Engineer: The target is purine nucleoside phosphorylase from Bacteroidales bacterium: MLLKYEILGAMIFDNSKSIPYAQFEILKPFEGKITHFVTTRNESLPPSTQNFFTIGLNGIVDNDIVLRNRRLLAEQMGFKSDSYVFASQIHSNKVAVVKNEDRGKGAFERSSYLCDIDAMITNIKGVCIVTQAADCVPILFYDPAKSVIGAAHAGWKGTVYKIPLEVVRAMSSEFGSNPKDILVGVGPSIGSCCYEVGNEVVELVKEAFGNIRELILNNNKFSKPVFDLWEANKQSLLECGIGEKNIEIASLCTKCHNRFFFSARAGDKGRFGAGIMMK

The starting minibinder is: MPSEEEREARKRRLQKRAERLKRLKEKFAKQYIEVGKNIKDEEEKEKAQRKLMEQFLEAKQEYRKIEREIR

Structure prediction before any mutation:
């Protein structure tokens, strides 16, 4: 065996420990300063709640299972469960600045989530900000010049409201980040191969982006058009001055790769997480 | 037409180049962090970090091209 890691799309899969996870190639060389991960599901067995690795406290999967999964993940990645911060994720473009007193919010119960936001930024060390997904786009941000991290949840609404642009603006206004220094990972999410949308979504995409030629596509498998969330979020990042080479897109459709990632469109109730923490 | 041996030899050469580029990416990222810690003058620091970031991104781009070629 030549490598203990697998590369699928633009991501590096680490199967060397008890909990498999993925990482962005653009972020991994900074592992002396940050820890980051994208979790996967347990794909080795037929559908069973006992054998999949969800990190979403959603009231559908037993909370004790979710809390155990979160604890084991934190231990493997070198931190404690009270270092997590989770947001309620309401499909907005709202960004919160996470402060030290926010440590542990959402970690153990839904009632303590950071409310009514879909993205988090922080310069606090030892706080692991996590966004949850099952088809919606998780996006991680790192500014090595200012030592700032970010995590965003971008479904079609957050994408139309340009949440990546709002994150970058917040990093600049709160911490002095220059967009040219920011590295971005666009994580596993539903791809244009699978993401049918209705006319109401098409019209909102047109209002937000203008030229939709690269965003709203025809796919012979479907009677409705598909929405390219990856390209749309990339355009928002470029609009706010992130260099194209600074953007890494995983290019992993969660429905097509449902063996590795939960997909709401495929009927899954579990959620995977994308997290980042400064050491 | 290239033989199986020629294809395998080319693949090994590409894998060696990819591994070198991976090490260069890691080196540039480490140097970026060290410059941030060690240079006090903000203008000098920014200039050095900008150059290292460009080198890092160029190495990453070349690494991606080679990985695609191996496939």
């Amino acid at each position: 065996m030549l490598l203990k890691y697998e590369i699928l799309g633009a991501m590096i899969f680490d199967n060397s420990k008890s909990i498999p996870y993925a990482q962005f190639e653009i972020l991994k060389p900074f592992e002396g300063k940050i820890t980051h991960f994208v979790t996967t599901r347990n794909e080795s067995l037929p559908p069973s709640t006992q054998n999949f690795f969800t990190i979403g406290l959603n009231g559908i999967v037993d909370n004790d299972i979710v809390l155990r999964n979160r604890r084991l993940l934190a231990e493997q990645m070198g931190f404690k469960s009270d270092s997590y911060v989770f947001a309620s994720q309401i499909h907005s473009n709202k960004v919160a600045v996470v402060k030290n007193e926010d440590r542990g919010k959402g970690a153990f119960e839904r009632s303590s989530y950071l409310c009514d936001i879909d993205a988090m930024i922080t310069n606090i060390k030892g706080v692991c900000i996590v966004t949850q997904a099952a088809d919606c786009v998780p996006i991680l941000f790192y500014d090595p010049a200012k030592s700032v991290i970010g995590a965003a949840h971008a479904g079609w609404k957050g994408t139309v409201y340009k949440i990546p642009l709002e994150v970058v603006r917040a990093m600049s206004s709160e911490f002095g980040s220059n967009p040219k220094d920011i590295l971005v990972g666009v994580g596993p999410s539903i791809g244009s191969c699978c993401y049918e949308v209705g006319n109401e979504v098409v019209e909102l995409v047109k209002e937000a982006f203008g030229n939709i030629r690269e965003l709203i596509l025809n796919n012979n498998k479907f009677s409705k058009p598909v929405f390219d969330l990856w390209e749309a979020n990339k355009q928002s990042l470029l609009e706010c001055g992130i260099g194209e080479k600074n953007i890494e897109i995983a290019s992993l459709c969660t429905k097509c790769h449902n063996r590795f990632f939960f997909s709401a469109r495929a009927g899954d109730k579990g959620r995977f997480g994308a997290g980042i923490m400064m050491k | 037409m290239p033989s199986e041996e020629e294809r395998e030899a080319r693949k090994r050469r590409l894998q060696k180049r990819a591994e070198r580029l991976k090490r260069l990416k890691e080196k540039f990222a480490k140097q970026y962090i060290e410059v941030g810690k060690n240079i006090k003058d903000e203008e000098e620091k920014e200039k050095a970090q900008r150059k290292l970031m460009e080198q890092f991104l160029e190495a990453k781009q070349e690494y991606r091209k080679i990985e695609r070629e191996i496939r």

Analyst: All structures and binding effects here, however plausible, are predictions rather than measurements.

Engineer: Does E58->D reduce the binder's affinity for the target?

Analyst: No, it is predicted to raise it. E58, on the binder's second helix, has no steady contact, whereas D58 forms a salt bridge with target K245. The shorter side chain may hold its charge nearer that lysine. Binder Q61 loses its hydrogen bond to K245, while binder R64 gains contact with target A10. This design becomes the reference.

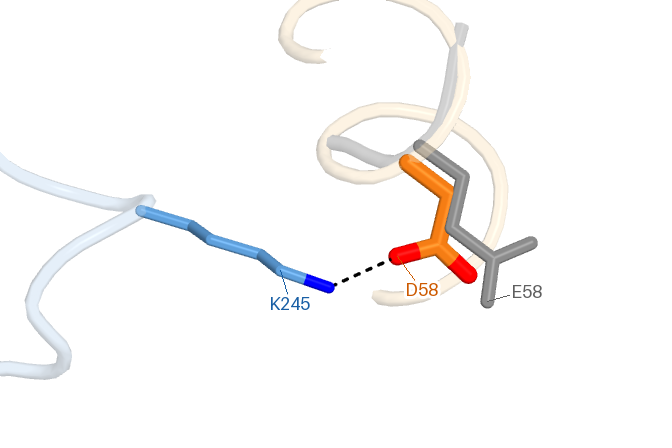
E58->D beside target K245, with the old side chain gray, the new one orange and target residues blue. Dashes in these pictures mark polar contacts in a single prediction; the discussion ignores those that don't recur across predictions.

Engineer: Does E26->A leave affinity intact?

Analyst: No, predicted affinity drops sharply, and the complex has no reliable model. E26, on the binder's first helix, only grazes target P29, which hardly explains so large a loss. The reference stays.

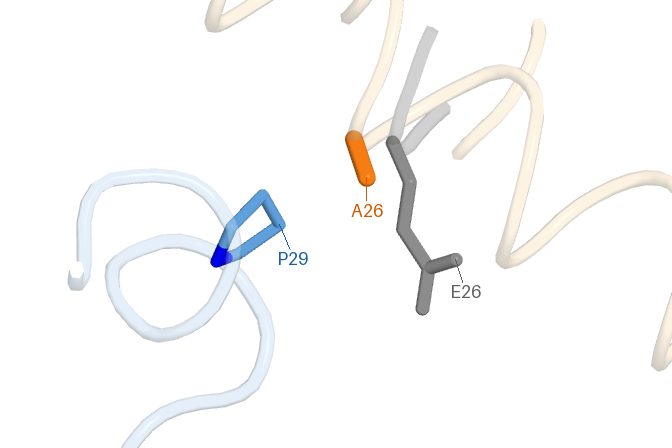
E26->A near target P29.

Engineer: What would you expect M53->F to do to binding strength?

Analyst: Probably weaken it greatly. M53, on the second helix, rests against target L183. Phenylalanine keeps that contact and reaches target D181, but binder Y32 loses target A145, and binder R64 loses both target A10 and a salt bridge with target E25. The rigid ring may shift the binder where flexible methionine fits. M53 stays.

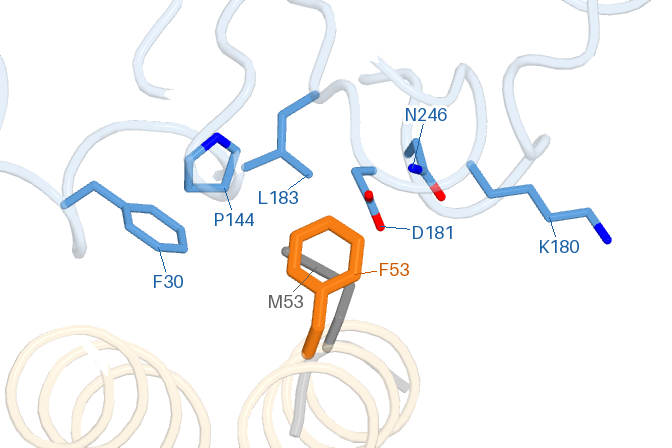
M53->F among target residues including D181 and L183.

Engineer: If the reference acquires F56->M and L57->H, which way does binding move?

Analyst: Far downward, most likely, with no dependable placement of the binder. In the reference, these second-helix neighbours make nonpolar contacts, F56 with target I26, P29 and F30, and L57 with target K245 and N246. Losing the aromatic face or adding a polar ring could each hurt, but the effects cannot be separated. Neither is kept.

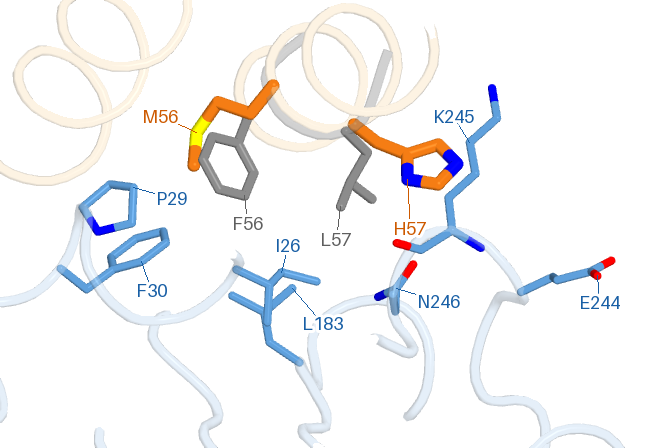
F56->M and L57->H laid onto the reference pose, near target I26, P29, F30, K245 and N246.

Engineer: Is A29->V worth making?

Analyst: Probably not. Binding is predicted to fall steeply, and the pose becomes uncertain. A29, on the first helix, sits against the target's loop residues P29 and F30. Valine's branched side chain may be too bulky for that close approach, so alanine stays.

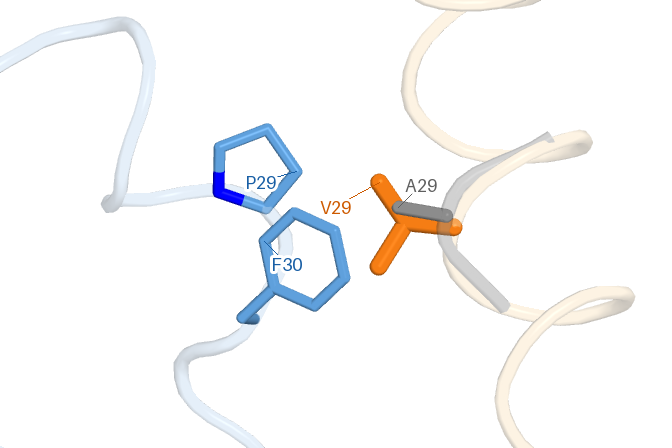
A29->V laid onto the reference pose, beside target P29 and F30.

Engineer: Do K22->R and E67->I undermine what the reference does well?

Analyst: No, they are predicted to build on it. Position 22 is on the first helix and 67 on the second, and neither touches the target steadily before or after. Binder R71 now leans on target I7, while binder Q61 slips off target K245. These shifts don't clearly explain the gain, and neither mutation can be credited alone. Both enter the reference.

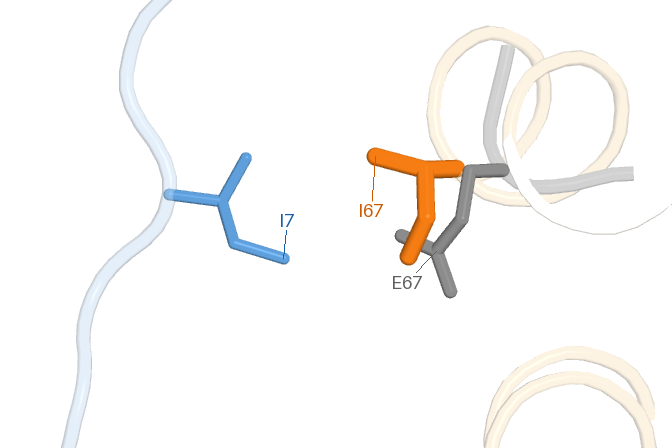
E67->I near target I7.

Engineer: Do Y32->W and Y63->F reduce affinity?

Analyst: Yes, the predicted reduction is large, and no trustworthy pose emerges. In the reference, Y32 on the first helix lies against target P144 and A145, and Y63 on the second against target E25. Tryptophan may crowd the loop, while phenylalanine lacks a hydroxyl to offer the glutamate. Either could be responsible, and both tyrosines stay.

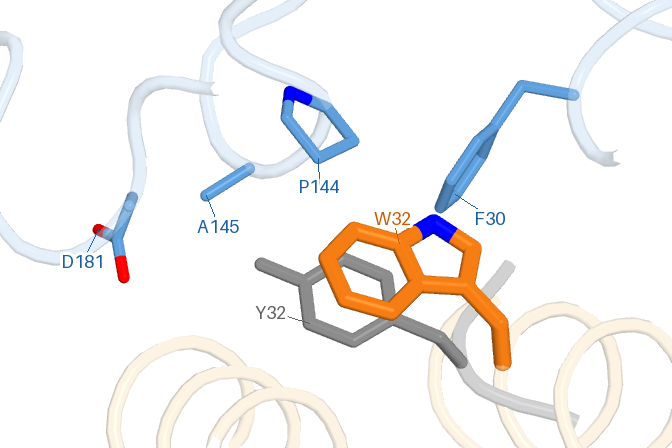
Y32->W laid onto the reference pose, near target P144 and A145.

Engineer: Does L57->Y leave affinity intact?

Analyst: No, it is expected to drop heavily, with the binder's position unresolved. Leucine nestles against target K245 and N246, on a helix. Tyrosine, like the earlier histidine, puts a ring with a polar group there, which suggests that a compact aliphatic side chain fits better. L57 stays.

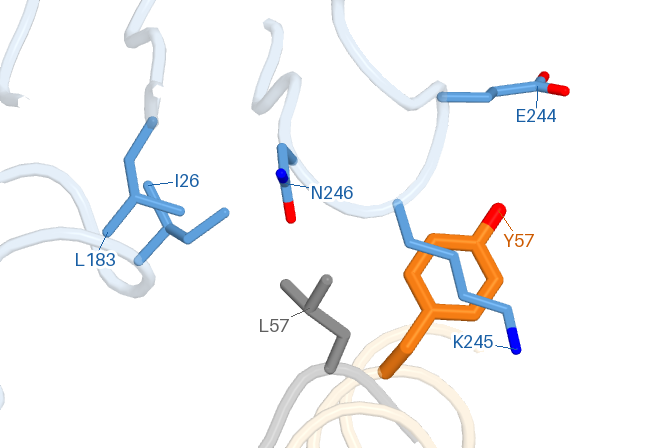
L57->Y among target residues including K245 and N246.

Engineer: What should E26->A together with I67->S do to binding?

Analyst: Probably weaken it a great deal. Binder position 26 still just brushes target P29, and 67 has no steady contact either way. Binder K60 loses contact with target E25, while binder Y32 gains a hydrogen bond to target A145's backbone and binder Q61 returns to target K245. That hardly explains the loss. E26->A also fared badly alone, so serine need not be the cause. Neither is kept.

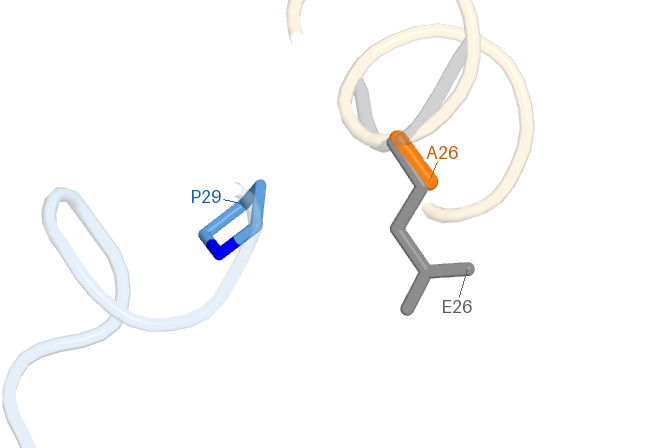
E26->A beside target P29.

Engineer: Suppose the reference takes F56->N and D58->I. Where does binding go?

Analyst: Steeply down, most likely, and the docking is unreliable. Asparagine puts a small polar group where F56 covers target I26, P29 and F30, and isoleucine cannot form D58's salt bridge with target K245. Either loss could matter, so the reference keeps both residues.

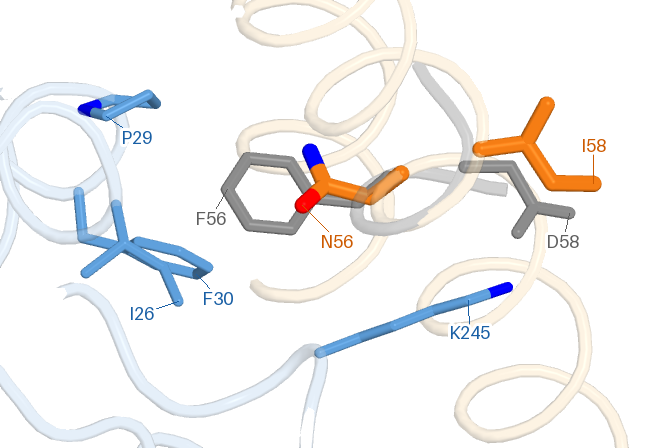
F56->N and D58->I laid onto the reference pose, near target I26, P29, F30 and K245.

Engineer: Is I33->L worth it?

Analyst: Not for binding, as little change is expected. Both side chains reach from the first helix to target F30 and K33, so similar nonpolar bulk seems sufficient. Binder Y32 gains the backbone hydrogen bond to target A145 and binder Q61 touches target K245, while binder R71 leaves target I7. I33 stays.

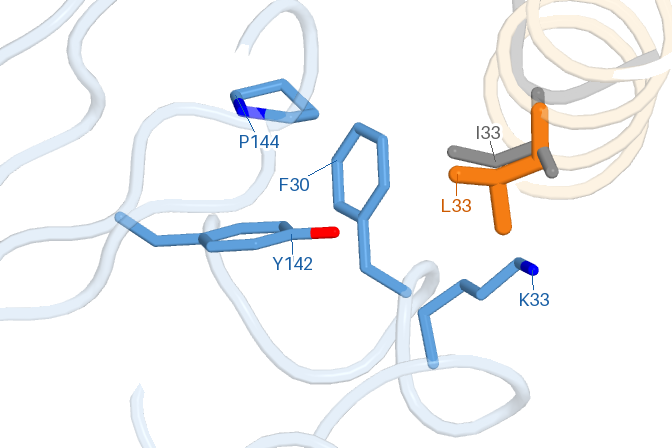
I33->L near target F30 and K33.

Engineer: Does R64->Y undermine the reference?

Analyst: No, it is predicted to keep pace. R64, on the second helix, only skims target A10, E25 and E248 in this reference. Tyrosine presses against them and hydrogen-bonds to E248, while binder Y63 bonds to target E25 and binder Q61 touches target K245. However, binder K60 loses its E25 contact and E248 salt bridge, and binder R71 leaves target I7. Gains and losses may cancel, and R64 stays.

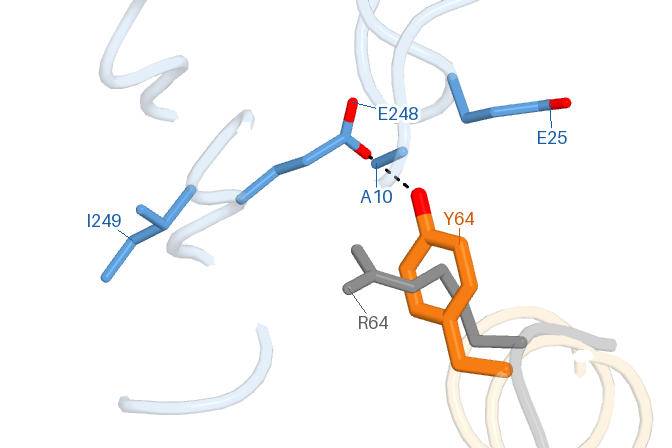
R64->Y near target A10, E25 and E248.

Engineer: Does K25->M reduce affinity?

Analyst: No, predicted affinity rises. Binder K25, on the first helix, forms a salt bridge with target E25. Methionine gives that up and settles against target P29, while binder R71 loses target I7. Covering the proline with a nonpolar side chain may be worth more than a charge pair competing with water. M25 joins the reference.

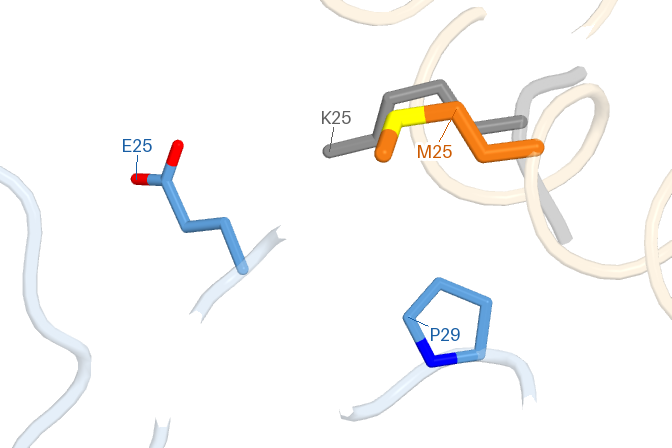
K25->M beside target E25 and P29.

Engineer: Do K60->H and R71->N leave affinity intact?

Analyst: Yes, it is predicted to stay about level. On the second helix, histidine keeps K60's contacts with target E25, I26 and E248, trading the E248 salt bridge for a hydrogen bond. At the binder's tail, R71 has no steady contact and N71 just grazes target G9. Binder R64 loses its salt bridge with target E25, perhaps offset by binder Y32, Q61 and Y63 engaging target A145, K245 and E25, respectively. Neither mutation is kept.

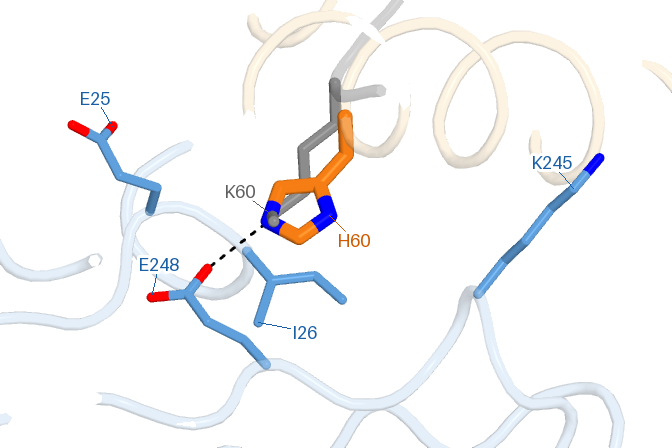
K60->H near target E25, I26 and E248.

Engineer: Which design is best overall?

Analyst: The one carrying K22->R, K25->M, E58->D and E67->I. It is predicted to bind far better than the start, with a confidently modelled interface: MPSEEEREARKRRLQKRAERLRRLMEKFAKQYIEVGKNIKDEEEKEKAQRKLMEQFLDAKQEYRKIIREIR

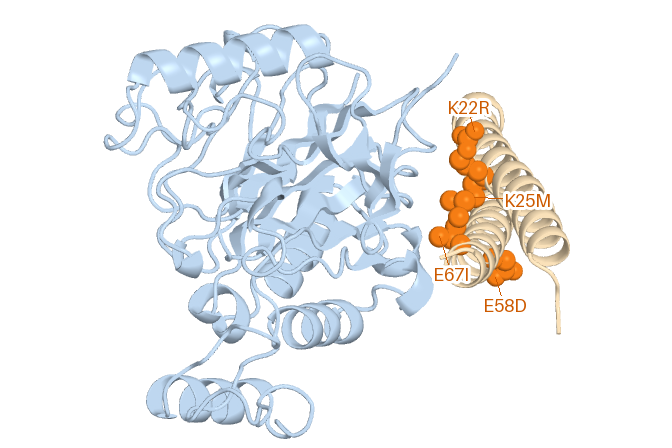
The final complex, with the target pale blue, the binder pale orange and side chains that differ from the start as orange spheres.

Engineer: What does this target want from a binder?

Analyst: The predictions favor nonpolar cover for the target's I26, P29 and F30 loop: methionine at binder position 25, small alanine at 29, isoleucine or leucine at 33, and phenylalanine at 56. They also favor flexible M53 on target L183, aliphatic L57 on target K245 and N246, and retaining E26 despite its light contact. In the final model, binder Y32 rests on target P144 and A145, binder Y63 on target E25, and binder I67 now on target I7.

Around these, binder R50, D58, K60 and R64 form salt bridges with target D181, K245, E248 and E25, respectively, though 60 and 64 appear to tolerate hydrogen-bonding rings. The predictions argue against extra bulk at binder 29, rings at 53 or 57, and alanine at 26. Replacing F56, Y32 or Y63 also looks risky, although those changes come only in pairs.